# A minibinder against NusB

NusB is a bacterial transcription antitermination protein. The site considered here is mostly helical, with nonpolar side chains lying among charged and polar ones, and it takes in several loops and the start of the chain.

Target sequence: MATTQGVQNRRRSREIALQVLYSLAQGNVSYDQTFDMYVHEAPLVQAYALKLIQGVQAHQDAILAEVGAHTENWGIDRVAVVDRVILSIAVFEMKYGKPPIKTAIAANEAVELAKEFGGAESGSFVNGVLRGVGGAGD

Starting binder, 79 residues: SSEEEKKALLAALGSDPKVQIEDLIGHLRFLRAKGVKSPAQKKQVKKIKKEVQKLKAENPDKYPAEFKEAAALIEELEQ

Predicted structure:
């Protein structure tokens, strides 16, 4: 029960973070407006979603540089915005989370987001990029 | 199996009371920095307060510094 609820809470938090960060990237909302988008969610869901949103924003340049280093065929600018945001959340959790999440776990969660919100190729694409980012240091 | 072990780890990270109270403190600090002005934000603080009270009741005598900080932040935000 608690174990299942924790996984469900974290997955919901990632969905919220994706929706907020995507809206920011598209210029649809200001940063101040994004917090009203999830004010009705459970407190633990809101708290982790905020941690993800703030964390991605605080490390945005470093995250995008790491992602870009592993998109050899296309460069970061040709990556679909939804895939770029999914990757940013995963890289934050892998590199800057406390504790950091192992590559295999972060990749699995990113693939689940990609299946729900991305295109037909998004799952395999985000998985490949995250395996590269994790590298030998995982 | 490896998949079951990964699910258990993810659940433990999401179900760890220390991580949960730390996440709520982070949210409370954010609200302090932004200011609590709207009815929706005031309702947000009340929901966080209830969750902190629940965590404290479920974890007697644990994490006293964390619960003290959360209580102080909530008190400040409700003024």

All structures and effects described here are predictions from modelling, and none has been checked by experiment. Each mutant is compared with the template, meaning the best design so far.

At the start, the binder's second helix supplies most of the contacts. Its Asp23 pairs with the target's Arg10 and Lys51, its Gln20 and Leu24 rest against the target's Leu44, and its His27 and Phe30 lie on the target's Leu50. The third helix adds contacts through binder Gln44 and Glu51.

## The second and third helices

Lysine in place of Gln44, in the binder's third helix, is predicted to compromise affinity for the target. Like the glutamine, the lysine hydrogen-bonds to the target's Gln46, and it also lies against the target's Phe35 and Val39. A positive charge may be poorly suited to these nonpolar neighbors, despite the added contact.

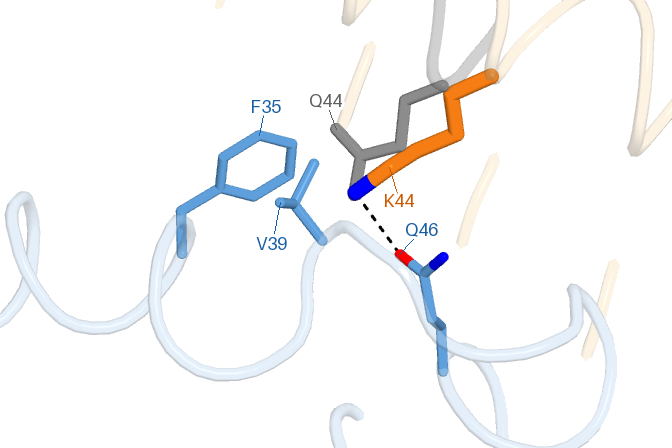
Lysine in place of binder Gln44 beside target Phe35, Val39 and Gln46, with the old side chain gray, the new one orange and target residues blue. Dashes in these pictures mark polar contacts in a single prediction; the description keeps to bonds found in a majority of the models.

With methionine in place of Leu24, in the second helix, the binder is expected to hold the target far less firmly. Either side chain touches the target's Pro43 and Leu44. Elsewhere, the binder gains contacts with the target's Ala2 and Thr3, while its Lys34 loses a salt bridge to the target's Asp32. These changes do not readily explain so large a drop, but compact, branched leucine may fit the patch better than a flexible chain.

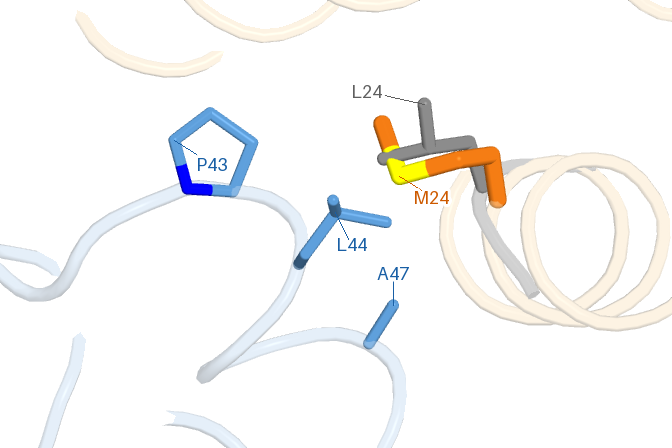
Methionine in place of binder Leu24, with target Pro43, Leu44 and Ala47.

Histidine in place of Gly26, also in the second helix, is roughly neutral for predicted binding. The glycine only grazes the target's Leu50, whereas the histidine rests on Leu50 and Lys51 and hydrogen-bonds to Gln54. The binder again gains contacts near the start of the target chain and loses the Lys34 salt bridge. There appears to be room for a ring here, but no net reward, and the glycine stays.

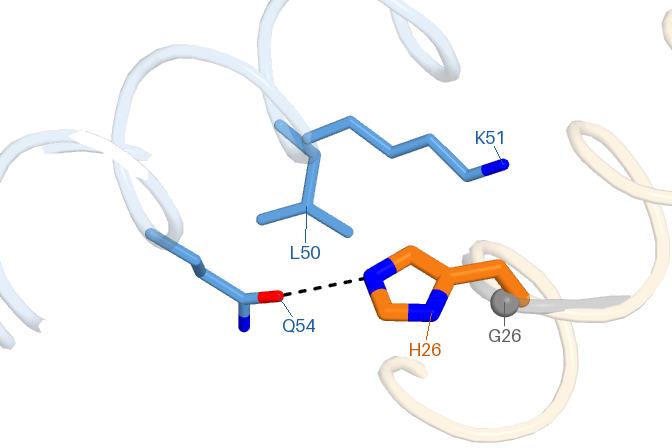
Histidine in place of binder Gly26, with target Leu50, Lys51 and Gln54.

## The first helix and the loop after it

Modelling suggests that glutamine in place of the binder's Leu10 leaves affinity about where it was. Neither side chain makes a lasting contact with the target from this first-helix position, which probably explains the indifference to polarity.

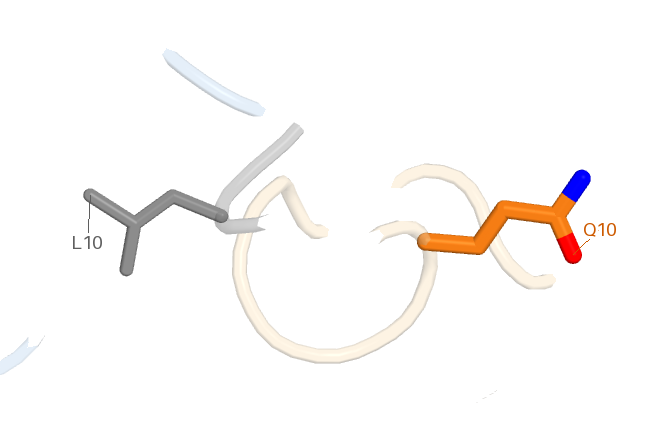
Glutamine in place of binder Leu10, with the old binder laid onto the new pose and no target residue near enough to draw.

The mutation to aspartate in place of Gly14, in the binder's loop, largely spares predicted affinity. The glycine only brushes the target's Gly6 and Arg10; the aspartate sits against them and forms a salt bridge with the arginine. Binder Phe30 also picks up the target's Tyr31. The charge pairing may simply offset a cost of putting a side chain in this loop, and the template is unchanged.

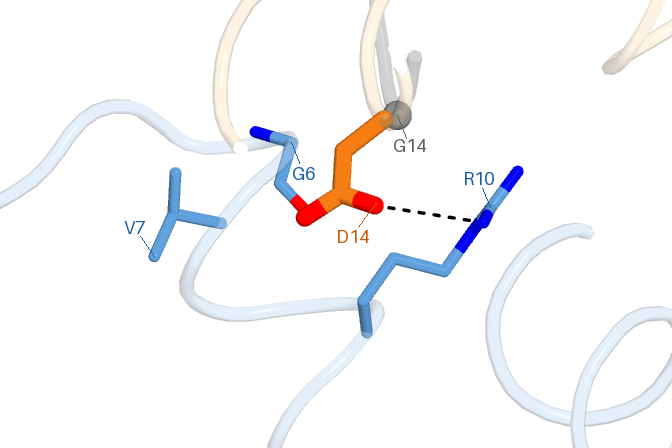
Aspartate in place of binder Gly14, with target Gly6, Val7 and Arg10.

## Around the target's Arg10, Lys51 and Gln46

With tyrosine in place of Asp23, the binder is predicted to hold the target less firmly. The ring lies against the target's Ala47, Tyr48 and Lys51, but the aspartate's salt bridges to Arg10 and Lys51 are gone. Binder Lys34 also moves its salt bridge from the target's Asp32 to Asp36. Extra packing seems a poor substitute for a negative charge between basic residues.

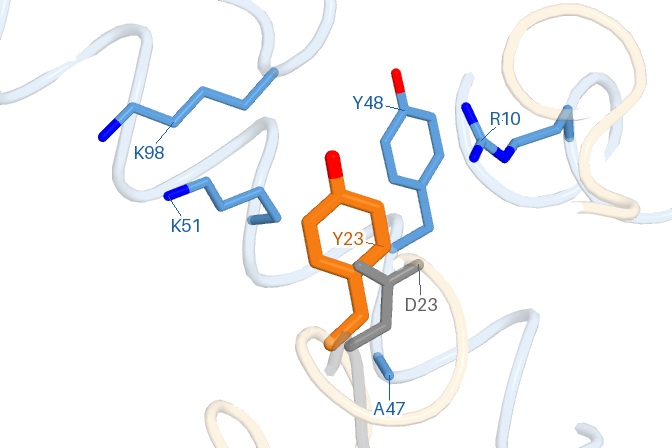
Tyrosine in place of binder Asp23, with target Arg10, Ala47, Tyr48, Lys51 and Lys98.

Tyrosine in place of Val19, in the binder's second helix, is strongly unfavorable for predicted binding. The valine makes only glancing contact with the target's Arg10. The mutant cannot be placed reliably on the target, so there are no new contacts to read, though a large ring might crowd the area around the arginine.

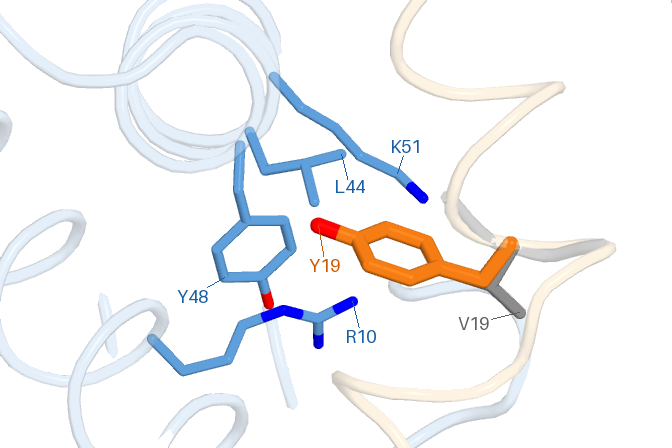
Tyrosine in place of binder Val19, laid onto the earlier design's pose, with target Arg10, Leu44, Tyr48 and Lys51.

It would seem that leucine in place of the binder's Gln44 leaves computed affinity much as it was. The hydrogen bond to the target's Gln46 gives way to packing against that residue and Phe35. Binder Phe30 loses touch with Phe35, and binder Lys34 with Asp32. The hydrogen bond thus looks dispensable, and the lysine's poorer showing fits a dislike of positive charge here. Glutamine is retained.

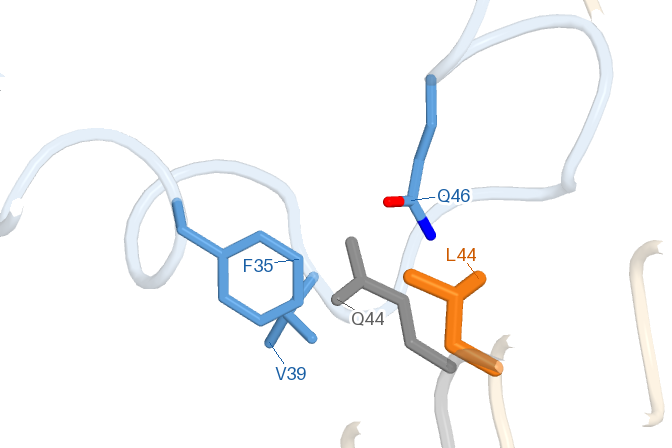
Leucine in place of binder Gln44, with target Phe35, Val39 and Gln46.

The mutation to serine in place of the binder's Asp23 severely compromises predicted affinity, and no dependable pose emerges. Short, uncharged serine cannot form the aspartate's salt bridges to the target's Arg10 and Lys51. It also lacks tyrosine's bulk for packing, which may be why it costs more.

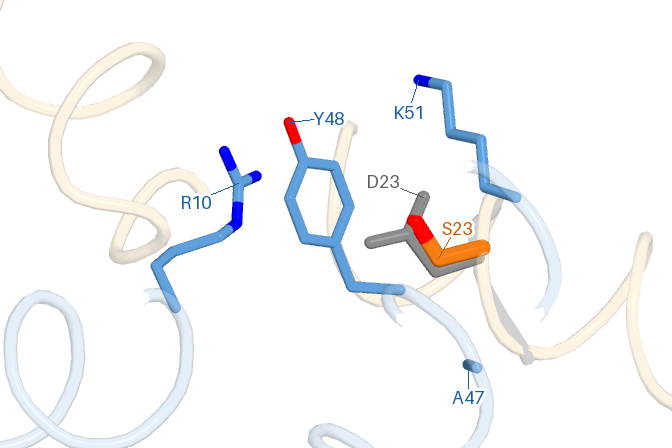
Serine in place of binder Asp23, with target Arg10, Ala47, Tyr48 and Lys51.

## The loop and the near end of the second helix

With alanine in place of Gly14, the modelled binder holds the target less firmly. Alanine meets the target's Gly6 and Arg10 more fully than glycine does, so lost contact is not the explanation. The loop may need glycine's backbone freedom or small size, and alanine has no salt bridge to repay the cost as aspartate may.

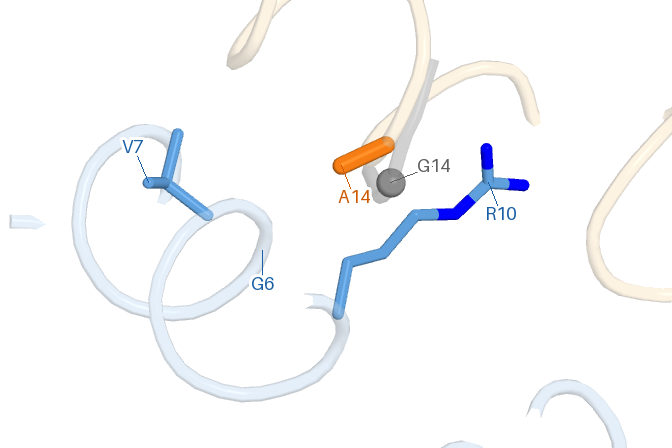
Alanine in place of binder Gly14, with target Gly6, Val7 and Arg10.

Glutamine in place of the binder's Leu24 is computed to be highly unfavorable for binding. Leucine covers the target's Pro43 and Leu44, whereas this mutant has no trustworthy pose. An amide is a poor partner for that nonpolar surface. Since methionine also fares badly, leucine's shape probably matters along with its hydrophobicity.

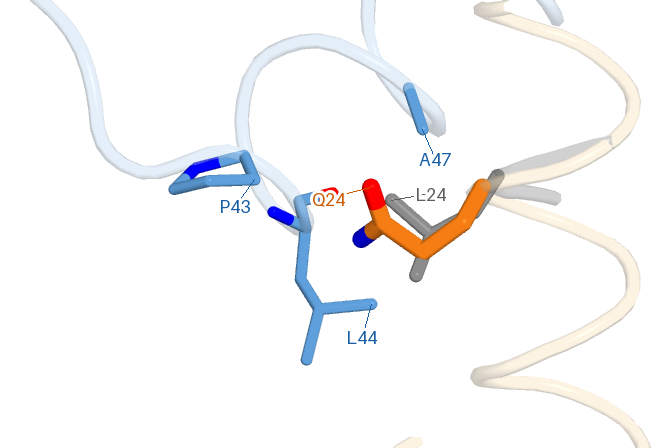
Glutamine in place of binder Leu24, laid onto the earlier design's pose, with target Pro43, Leu44 and Ala47.

It would seem that glutamate in place of the binder's Asp23 leaves predicted affinity higher. The salt bridges to the target's Arg10 and Lys51 persist, and the side chain now packs against Tyr48 and Lys51 instead of Ala47. Binder Phe30 also reaches the target's Tyr31. The extra methylene plausibly offers some of tyrosine's packing without giving up the charge. This mutant becomes the template.

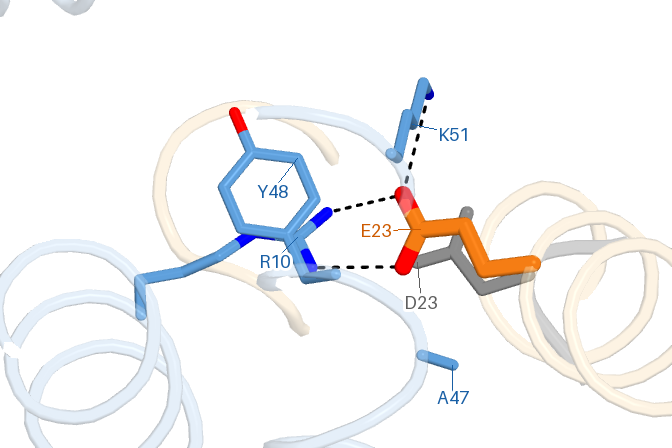
Glutamate in place of binder Asp23, with target Arg10, Ala47, Tyr48 and Lys51.

Alanine in place of Gly14, now on the Glu23 template, sharply compromises predicted affinity. The alanine again sits against the target's Gly6 and Arg10, but the binder's first helix changes partners. Its Ala11 loses a backbone hydrogen bond to the target's Arg10 and contact with Pro99, and its Ala12 leaves the target's Ile101. New contacts with the target's Thr3, Pro99 and Ile105 apparently do not compensate. Glycine may be what lets this helix settle into position.

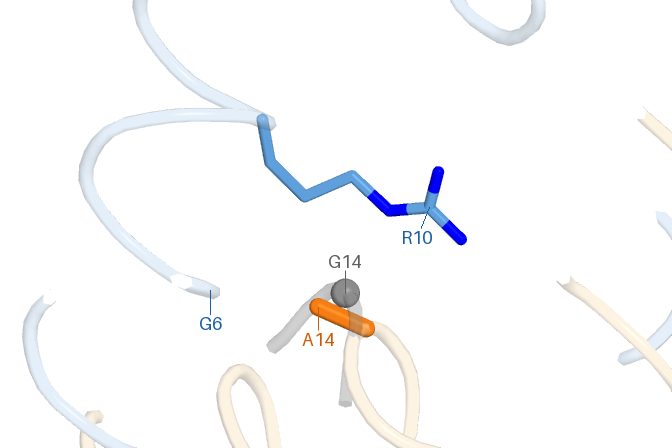
Alanine in place of binder Gly14 on the Glu23 template, with target Gly6 and Arg10.

With leucine in place of Gln20, the binder is expected to hold the target more firmly. Either residue rests on the target's Leu44, but leucine gives it a wholly nonpolar partner, a likely source of the gain. Binder His27 also adds contact with the target's Phe35 and a hydrogen bond to Gln46. Binder Lys34 trades its salt bridge with Asp32 for a hydrogen bond to that residue's backbone, and binder Gln44 leaves the target's Val39. Leu20 joins Glu23 in the template.

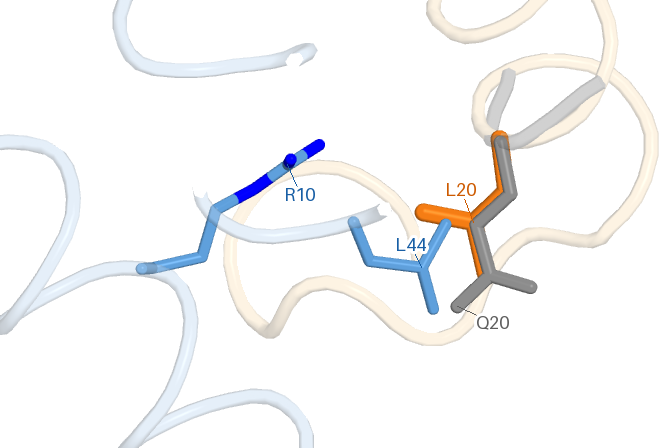
Leucine in place of binder Gln20, with target Arg10 and Leu44.

## The Phe35 and Leu50 patch, and the edge at Ile105

Leucine in place of the binder's His27 is favorable for predicted binding. It keeps the histidine's packing on the target's Phe35, Ala47 and Leu50 but gives up all contact with Gln46, including the hydrogen bond. Binder Gln41 switches from the target's Phe35 to a hydrogen bond with Asp36, and binder Leu10 and Ser15 reach the target's Met1 and Ala2. This largely nonpolar patch may suit an aliphatic side chain better than a polar ring. The mutation is carried forward.

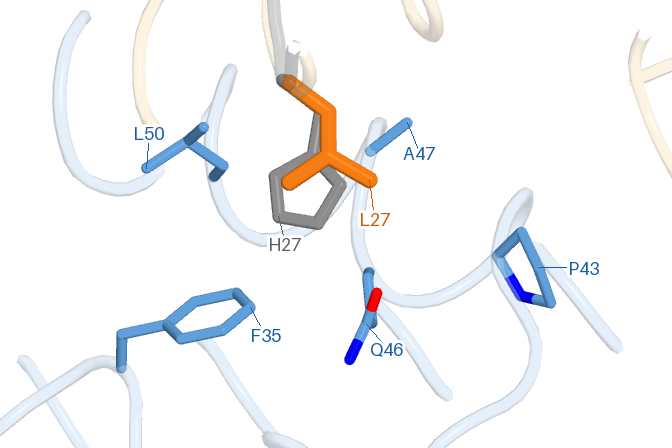
Leucine in place of binder His27, with target Phe35, Pro43, Gln46, Ala47 and Leu50.

In the models, threonine in place of the binder's new Leu27 leaves affinity about where it was. Threonine still touches the target's Phe35 and Leu50, though not Ala47, and the binder's contacts with the target's Met1 and Ala2 fall away. Since a small, partly polar residue serves as well, leucine's advantage may owe as much to removing the ring as to adding hydrophobicity. The template keeps leucine.

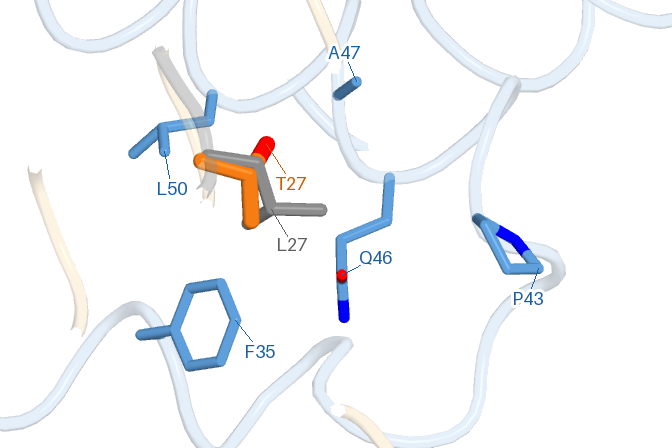
Threonine in place of binder Leu27, with target Phe35, Pro43, Gln46, Ala47 and Leu50.

The mutation to histidine in place of Leu9, in the binder's first helix, essentially spares predicted affinity. Each side chain only skims the target's Ile105, so little seems to depend on its chemistry, and the mutation is not kept.

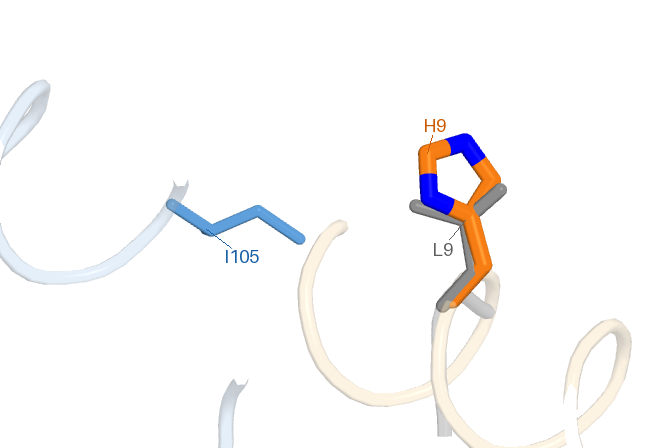
Histidine in place of binder Leu9, with target Ile105.

## What NusB wants from a binder

The best design carries Leu20, Glu23 and Leu27. It is predicted to bind far better than the starting design, and its interface is modelled with confidence.

Final sequence: SSEEEKKALLAALGSDPKVLIEELIGLLRFLRAKGVKSPAQKKQVKKIKKEVQKLKAENPDKYPAEFKEAAALIEELEQ

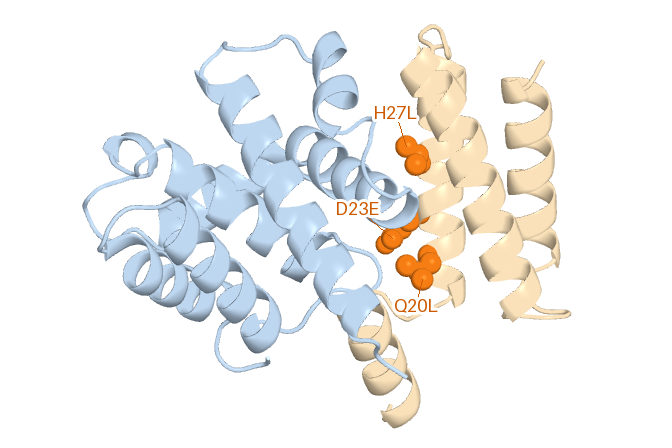
The whole final complex, with the target pale blue, the binder pale orange and the side chains that differ from the start as orange spheres.

The predictions favor an interface carried by the binder's second helix. Leucines at binder positions 20 and 24 cover the target's Leu44, with Leu24 also on Pro43. Position 23 needs an acid, preferably glutamate, to pair with the target's Arg10 and Lys51 while packing on Tyr48. At position 27, a compact residue such as leucine or threonine suits the target's Phe35 and Leu50. Glycine or aspartate serves at loop position 14, while positions 9, 10 and 26 tolerate the changes tried.

The predictions argue against an uncharged residue at binder position 23, methionine or glutamine at 24, tyrosine at 19, alanine at 14 and lysine at 44. Added contacts alone are a poor guide: the mutations that raise predicted affinity all refine positions already engaged with the target.